User: A glutamate in a loop of this YhcH/YjgK/YiaL family protein is hydrogen-bonded to a nanobody's CDR1. How should I read substitutions at this interface?

Target: MLFGNVNKLSLVSYVNPSFPKWIDEAMAIAQQQPDGKYTLSDESVFVLLMSPETEPFEKRKAEIHKQYLDIQVVLEGEENIGYTHELAEDALHLTELENDVAFFERASNEQLVHLAKGDFAVFFPNEVHRPLCAVSAPMKVRKAVIKIPLTAL

Starting nanobody: EVQLLESGGGLVQPGGSLRLSCAASGFTFSNYSMSWVRQAPGKGPEWVSGISNYYGSPYYADSVQGRFTISRDNSKNTLYLQMNSLRAEDTAVYYCARDKDNGFVSRGDLNNLDSRGQGTLVTVSS

Modelled complex:
């Protein structure tokens, strides 16, 4: 998991150089476009703009992906995202998942990362994460999720 | 095998309401975004509404915004469309469709819909 802010990309100058580029593209789209799916300059990379509500931690499921990385950016509002280094043993041996997701009720040794406006987190394949956990009371959050296939790296 | 079975269509007067249901089987329902698509007589298919597998966010075509409500019950493998304030131009066959696009609803992009049911007819007439 990598944690940063869209207005401070110089602090992460050693990450894949396409990440700052795709983050800037997604932010420009988010300022001009309604919620939806938009392809970035690489045709295999896209951004999902959405405005879900956060929920209490115990109502959220953890998830993993196998084929895509997520860059999750908070545009408005705030959320906690649960994460852990513990592997999802039930899914670890699989090379792919039905529609590239598996959901879990429980994750061992889970920690919370707080994302406010402009904060982003990168989740790699097999990284367990629980998005949309309420920081306090449930609230609407607008977020961008950049989906990057492994073949684009 | 993916199966989608729509129900709840019928004849209704303008201003009336209907609730459509779609029973899904043969796949992990909660892993997929789902959409409603309609086809009026003599016209091409039109995307109506969708709901993501991520976060359950609903999306609507401009023509139905504020009148229709999409929802899903993952425990029953069922997709719903509550249609209120129905108009004559809402007359169509309504299809439940599965979205293949990594769990997100592609508003108006029917190419990402990989499966659909046989449809249920909604007729709005006085």
């Amino acid at each position: 998991m990598l944690f940063g802010n869209v207005n401070k990309l110089s602090l992460v100058s050693y990450v894949n150089p396409s990440f700052p580029k795709w983050i800037d593209e997604a932010m420009a789209i988010a300022q001009q476009q309604p919620d939806g799916k938009y392809t970035l300059s690489d045709e295999s990379v896209f951004v999902l703009l959405m405005s879900p509500e956060t929920e209490p931690f115990e109502k959220r499921k953890a998830e993993i992906h196998k084929q895509y990385l997520d860059i999750q950016v908070v545009l408005e509002g705030e959320e906690n995202i649960g994460y852990t280094h513990e592997l999802a043993e039930d899914a670890l041996h699989l090379t792919e998942l039905e529609n590239d997701v598996a959901f879990f009720e429980r994750a061992s040794n889970e920690q919370l990362v707080h994302l406010a406006k402009g904060d982003f987190a990168v989740f790699f394949p097999n990284e367990v994460h629980r998005p949309l956990c309420a920081v306090s009371a449930p609230m609407k959050v607008r977020k961008a999720v950049i989906k990057i296939p492994l073949t684009a790296l | 095998e993916v199966q989608l079975l729509e129900s709840g269509g019928g004849l209704v007067q303008p201003g009336g309401s209907l609730r459509l249901s779609c029973a899904a089987s043969g796949f992990t329902f909660s892993n997929y975004s789902m959409s409603w698509v309609r086809q009026a007589p003599g016209k091409g298919p039109e995307w109506v509404s969708g709901i993501s597998n991520y976060y359950g966010s609903p999306y609507y075509a401009d023509s139905v915004q504020g009148r229709f409500t999409i929802s899903r019950d993952n425990s029953k493998n069922t997709l719903y469309l509550q249609m209120n304030s129905l108009r004559a131009e809402d007359t169509a066959v309504y299809y439940c469709a599965r979205d293949k696009d990594n769990g997100f609803v592609s508003r108006g992009d029917l190419n990402n819909l990989d499966s659909r049911g046989q449809g249920t007819l909604v007729t709005v007439s006085s």

Advisor: Every structure and effect on binding here is computed, not measured. Numbering runs sequentially along each chain, without an antibody scheme. The starting nanobody is the current lead.

User: Take S30→F, Y59→R and D101→A. Binder S30 grazes target F103, Y59 rests on target D35, and D101 forms a salt bridge with target K37. Is this candidate going to bind worse?

Advisor: Yes, it is predicted to be worse. No reliable pose emerges. Losing the salt bridge is a plausible cost, but the substitutions cannot be judged separately.

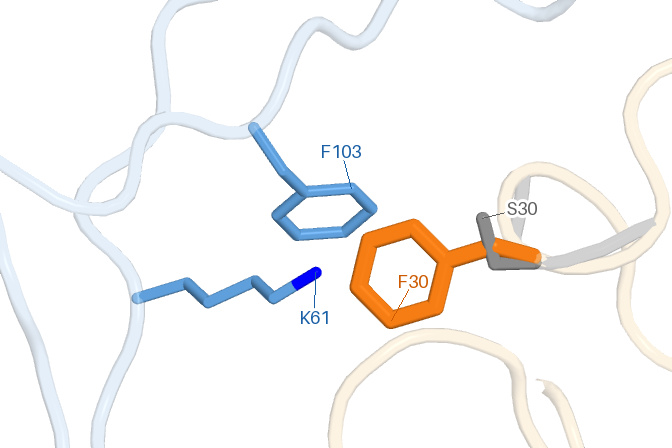
S30→F overlaid on the earlier pose near target K61 and F103, with the old side chain gray, the new one orange and target residues blue. These views use one predicted model apiece and draw its polar contacts as dashes; the discussion ignores those that don't recur across predictions.

User: Consider F27→T, Y32→D and Y59→I. Binder F27 brushes target E98, Y32 hydrogen-bonds to it and lies against target N99, and Y59 meets target D35. Would binding be weaker or stronger?

Advisor: Far weaker, by prediction, with no dependable pose. Aspartate may be repelled by target E98 where tyrosine offers a hydrogen bond, though the other changes could contribute.

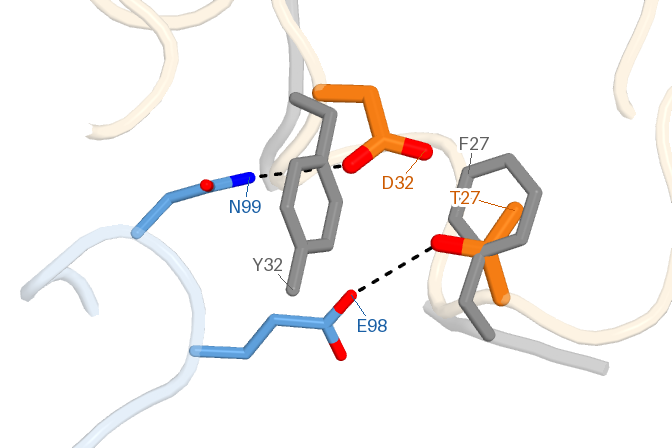
Y32→D and F27→T beside target E98 and N99.

User: Evaluate S57→T, F104→H and S106→T. Binder S57 skims target M50, S51 and P52, F104 sits against target G36, K37 and L48, and S106 has no lasting contact. Better, worse or equivalent?

Advisor: Predicted to be equivalent, so the lead stays. H104 keeps target G36 and L48 but not K37, the threonines add nothing, and binder N102 loses its hydrogen bond to target Y68. Another flat ring may be adequate against these strands.

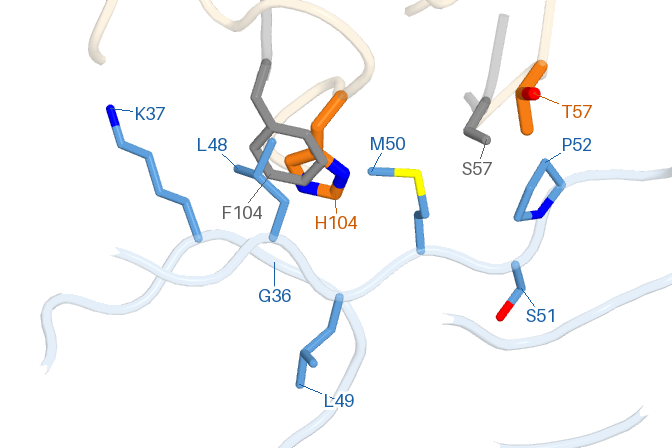
F104→H and S57→T with target G36, K37, L48, S51 and P52.

User: What about T28→V, Y55→R and D101→L? Binder T28 hydrogen-bonds to target E98, Y55 covers target M50, P52 and L132, and D101 pairs with target K37. Will this bind worse?

Advisor: Yes, far worse in the prediction, and its placement is uncertain. Valine lacks the hydroxyl, leucine lacks the charge, and arginine brings charge to a nonpolar patch. Any of these could matter.

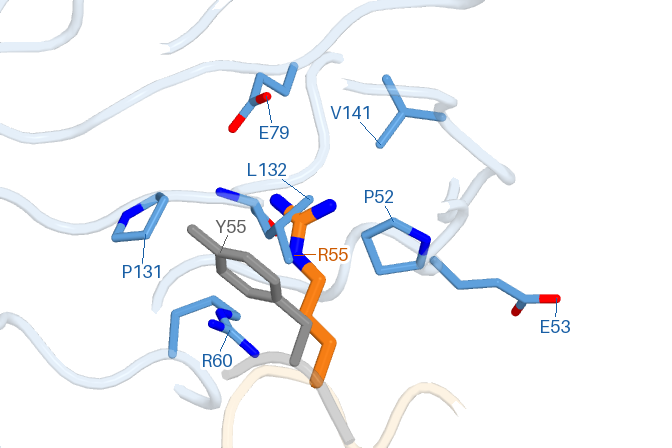
Y55→R overlaid on the earlier pose, near target P52, R60, P131 and L132.

User: With Y54→E and R107→P, the binder gives up a ring against target E63 and H65 and an arginine grazing target P34 and D35. Weaker or stronger?

Advisor: Stronger, the prediction says, and both substitutions enter the current lead. The E54 backbone hydrogen-bonds to target R60, while the residue meets target F103 and the like-charged E63. P107 only brushes target D35 and G36, and binder Y55 and F104 lose some packing. These contacts do not readily explain the gain.

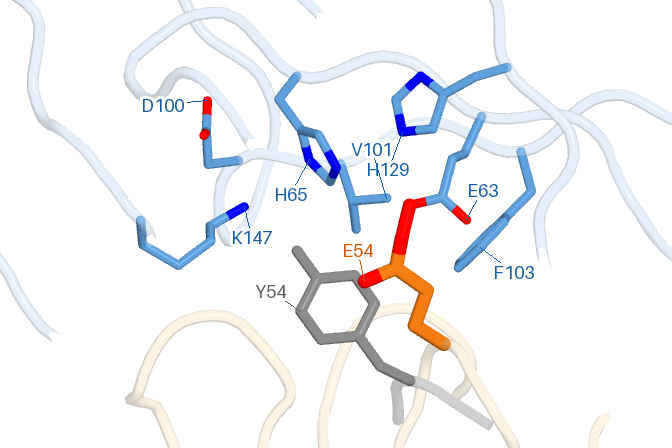
Y54→E among target E63, H65 and F103.

User: How does S30→I rate, given that this CDR1 serine hardly reaches target F103: better, worse or equivalent?

Advisor: A better predicted binder, and it becomes the current lead. I30 settles against target K61 and F103. Its larger nonpolar side chain probably fills space beside the ring and the lysine's hydrocarbon stem.

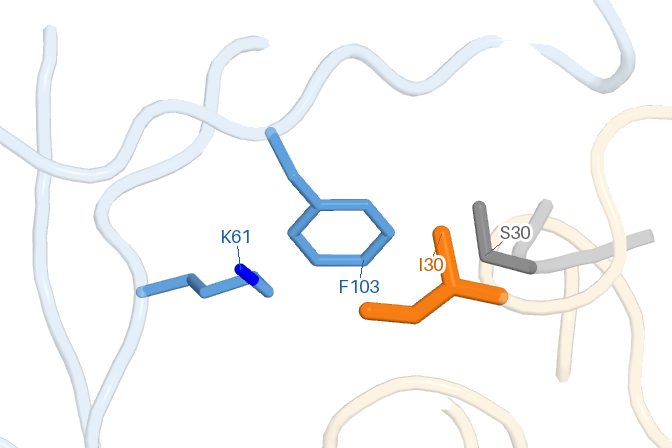
S30→I beside target K61 and F103.

User: E54→Y restores tyrosine where the binder's glutamate contacts target R60 and F103. Is that going to bind worse?

Advisor: Yes, it is computed to be worse. Y54 hydrogen-bonds to the backbone of target K59 and K61 and leans on target R60, K61 and F103. Those contacts look reasonable, so why glutamate is preferred in this setting is unclear.

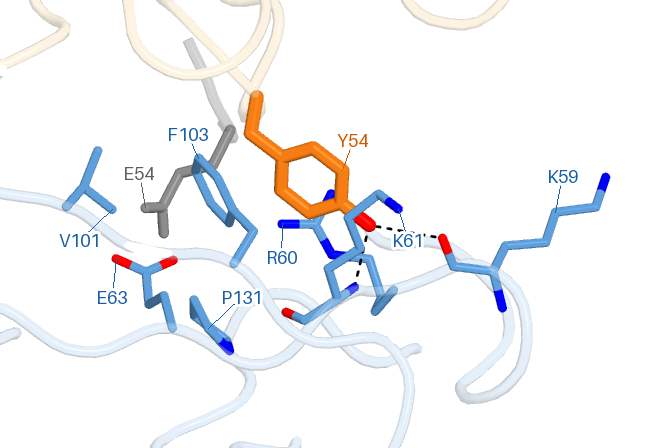
E54→Y with target K59, R60, K61 and F103.

User: Consider F27→M, E54→R and F104→Y. Binder F27 grazes target E98, E54 meets target R60 and F103, and F104 now lies against target L48, M50 and K147. Weaker than the current lead, or stronger?

Advisor: It is expected to be weaker. R54 gains a salt bridge to target E63 and a hydrogen bond to target H65, Y104 bonds to the backbone of target G36 and K37, and M27 stays marginal. Repulsion between R54 and nearby target K147 might offset the gains, but no cause is isolated.

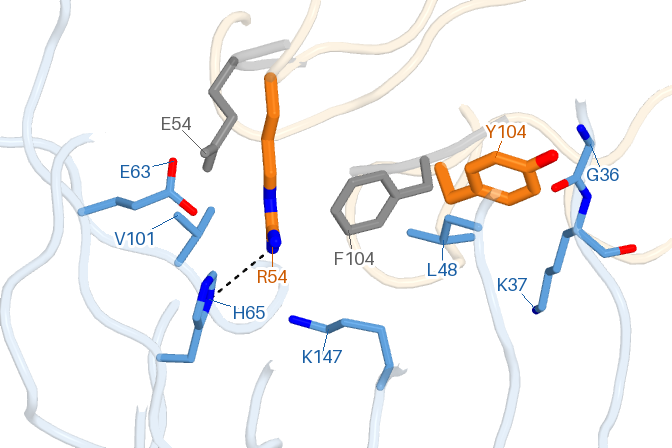
E54→R and F104→Y with target G36, K37, E63, H65 and K147.

User: Evaluate Y55→G, which removes a CDR2 ring resting on target M50, P131 and L132.

Advisor: A worse binder, as modelled. G55 makes no lasting contact, and binder E54 slips off target F103. The likely cost is nonpolar packing lost with nothing to replace it.

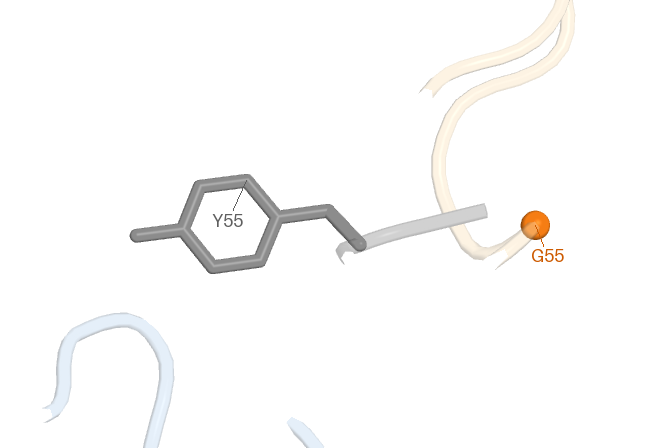
Y55→G, with the old binder overlaid on the new pose and no target residue close enough to draw.

User: Will Y32→P with Y59→T bind worse? Binder Y32 holds target E98 and N99, while Y59 touches target D35 and hydrogen-bonds to the backbone of target L49.

Advisor: Yes, the prediction is worse. P32 retains only target N99, T59 has no stable partner, and binder N31 loses its backbone hydrogen bond to target N99. The shorter residues probably lack the tyrosines' reach.

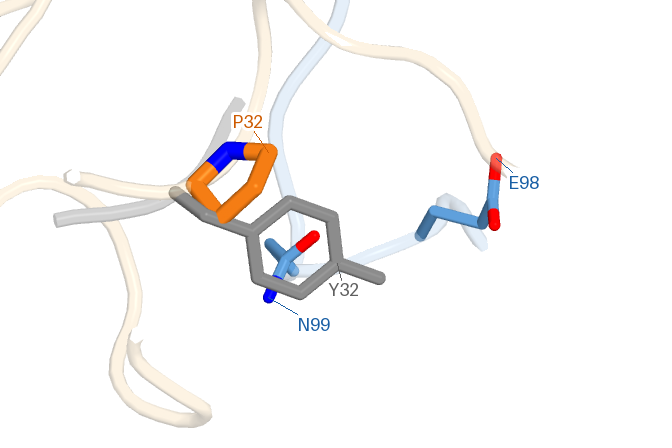
Y32→P beside target E98 and N99.

User: Y32→Q and F104→M replace one ring on target E98 and N99 and another on target L48, M50 and K147. Would this candidate be weaker or stronger?

Advisor: Much weaker, computationally, with no trustworthy pose to inspect. Flexible chains may be poor stand-ins for flat rings at either position.

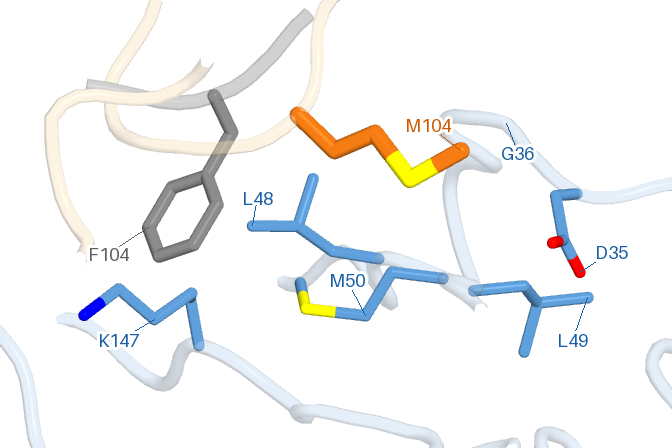
F104→M near target L48, M50 and K147.

User: Evaluate Y32→N with N102→V. Binder Y32 engages target E98 and N99, while N102 in CDR3 skims target F46, Y68, N99 and D100.

Advisor: A far worse predicted binder. N32 hydrogen-bonds to target E98 and N99 but lacks the ring's packing, and V102 makes only glancing contact. Binder T28, N31 and D101 also lose contacts. Hydrogen bonds alone may not suffice at position 32, though valine could share the blame.

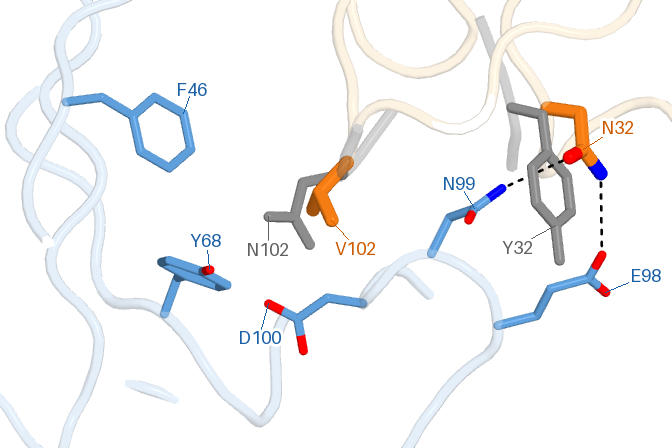
Y32→N and N102→V with target Y68, E98, N99 and D100.

User: Is I30→L with S57→V going to bind worse? Binder I30 sits against target K61 and F103, and S57 brushes target M50, S51 and P52.

Advisor: Yes, it is predicted to. L30 keeps the same partners and V57 settles on target P52, so the contacts leave the decline unexplained.

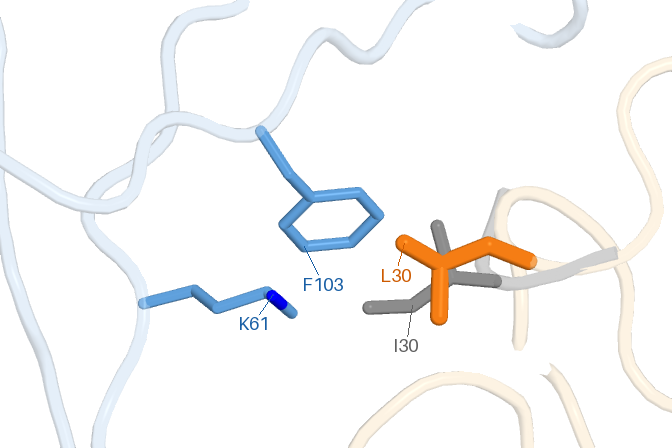
I30→L beside target K61 and F103.

User: Take N31→D and E54→L. Binder N31 hydrogen-bonds to the backbone of target E98 and V101 and, through its own backbone, to target N99. E54 meets target R60 and F103. Weaker or stronger?

Advisor: Far weaker is the prediction, and no pose is convincing. Aspartate's side chain cannot donate hydrogen bonds as asparagine's does, and it may repel target E98. Leucine's share is unknown.

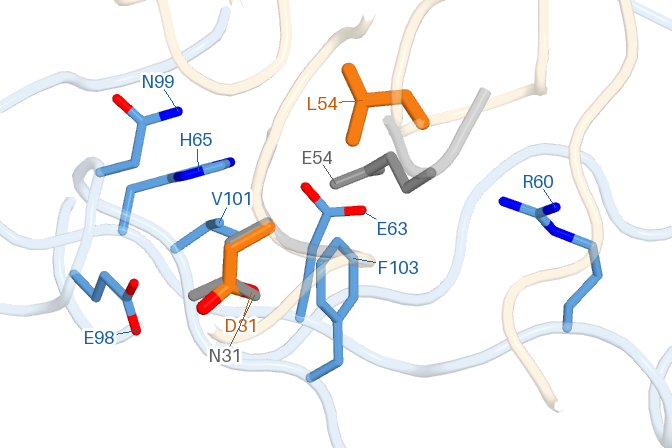
E54→L and N31→D overlaid on the earlier pose, near target R60, E98, V101 and F103.

User: How do Y55→T, N102→L and G103→S rate? Binder Y55 covers target M50, P131 and L132, N102 skims the patch around target Y68, and G103 grazes target N99.

Advisor: Worse, as modelled. L102 gains packing with target F46, Y68 and N99, and S103 stays peripheral. T55 keeps only target L132, and binder D101 loses packing with target K37. The losses may outweigh the gain.

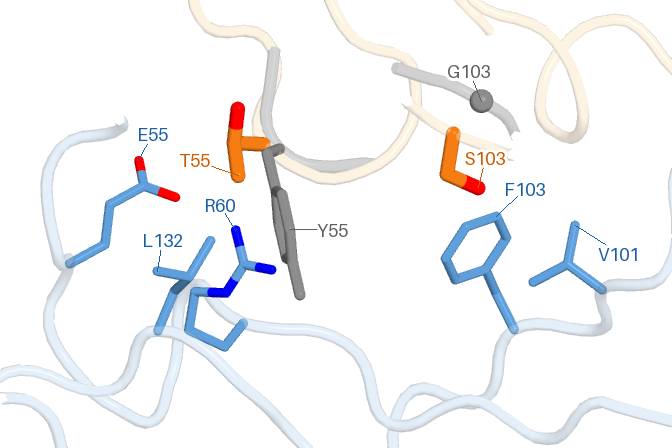
Y55→T and G103→S, with the old binder overlaid on the new pose, near target V101 and L132.

User: Consider E54→Y, Y55→S and D99→E. Binder E54 contacts target R60 and F103, Y55 covers target M50, P131 and L132, and D99 brushes target N99. Will this bind worse?

Advisor: No, it is predicted to bind better and becomes the current lead. The pose shifts. Y54 nestles among target R60, E63, F103 and L132, hydrogen-bonding to E63 and keeping the backbone bond to R60. S55 touches target E55, and E99 has no lasting partner. CDR3 gains packing with target G36, L48 and V101, while binder I30 loses its packing.

Since E54→Y alone is unfavorable, a smaller neighbor may let the ring take over target L132, although D99→E could also contribute.

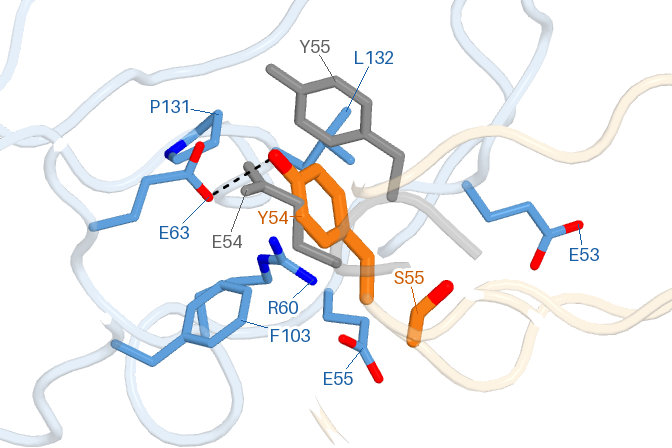
E54→Y and Y55→S among target E55, R60, E63, F103 and L132.

User: Which candidate ranks highest overall?

Advisor: That one, which differs from the start by S30→I, Y55→S, D99→E and R107→P. Its predicted binding is far better than the start's, with moderate confidence in the interface.

Sequence: EVQLLESGGGLVQPGGSLRLSCAASGFTFINYSMSWVRQAPGKGPEWVSGISNYSGSPYYADSVQGRFTISRDNSKNTLYLQMNSLRAEDTAVYYCAREKDNGFVSPGDLNNLDSRGQGTLVTVSS

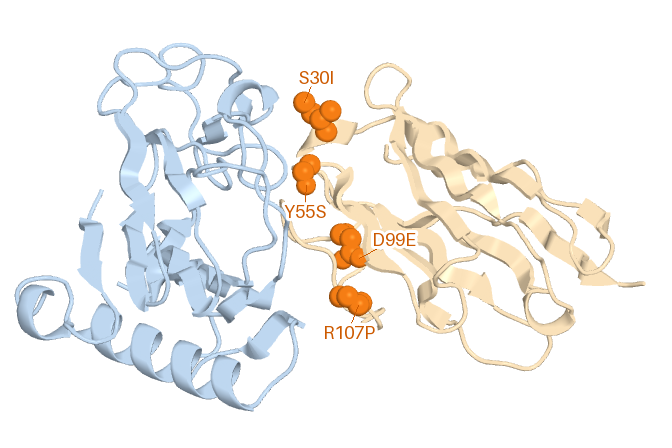
The whole final complex, with the target pale blue, the binder pale orange and side chains that differ from the start as orange spheres.

User: What does this target want from a binder?

Advisor: The predictions favor neutral hydrogen-bond donors in CDR1, namely T28, N31 and the aromatic Y32, against the target loop carrying E98, N99 and V101. In CDR3 they favor acidic D101 opposite target K37 and a flat ring at 104 over target G36, L48 and M50. Much of this evidence comes from combined substitutions.

In CDR2, binder positions 54 and 55 appear best chosen together: glutamate beside tyrosine or, in the top candidate, tyrosine beside serine, each pairing placing a ring on target L132. Isoleucine at binder position 30 helps in the earlier pose.

The predictions argue against acidic residues at binder positions 31 and 32, removing the ring at 32, and shrinking 55 without replacing its packing.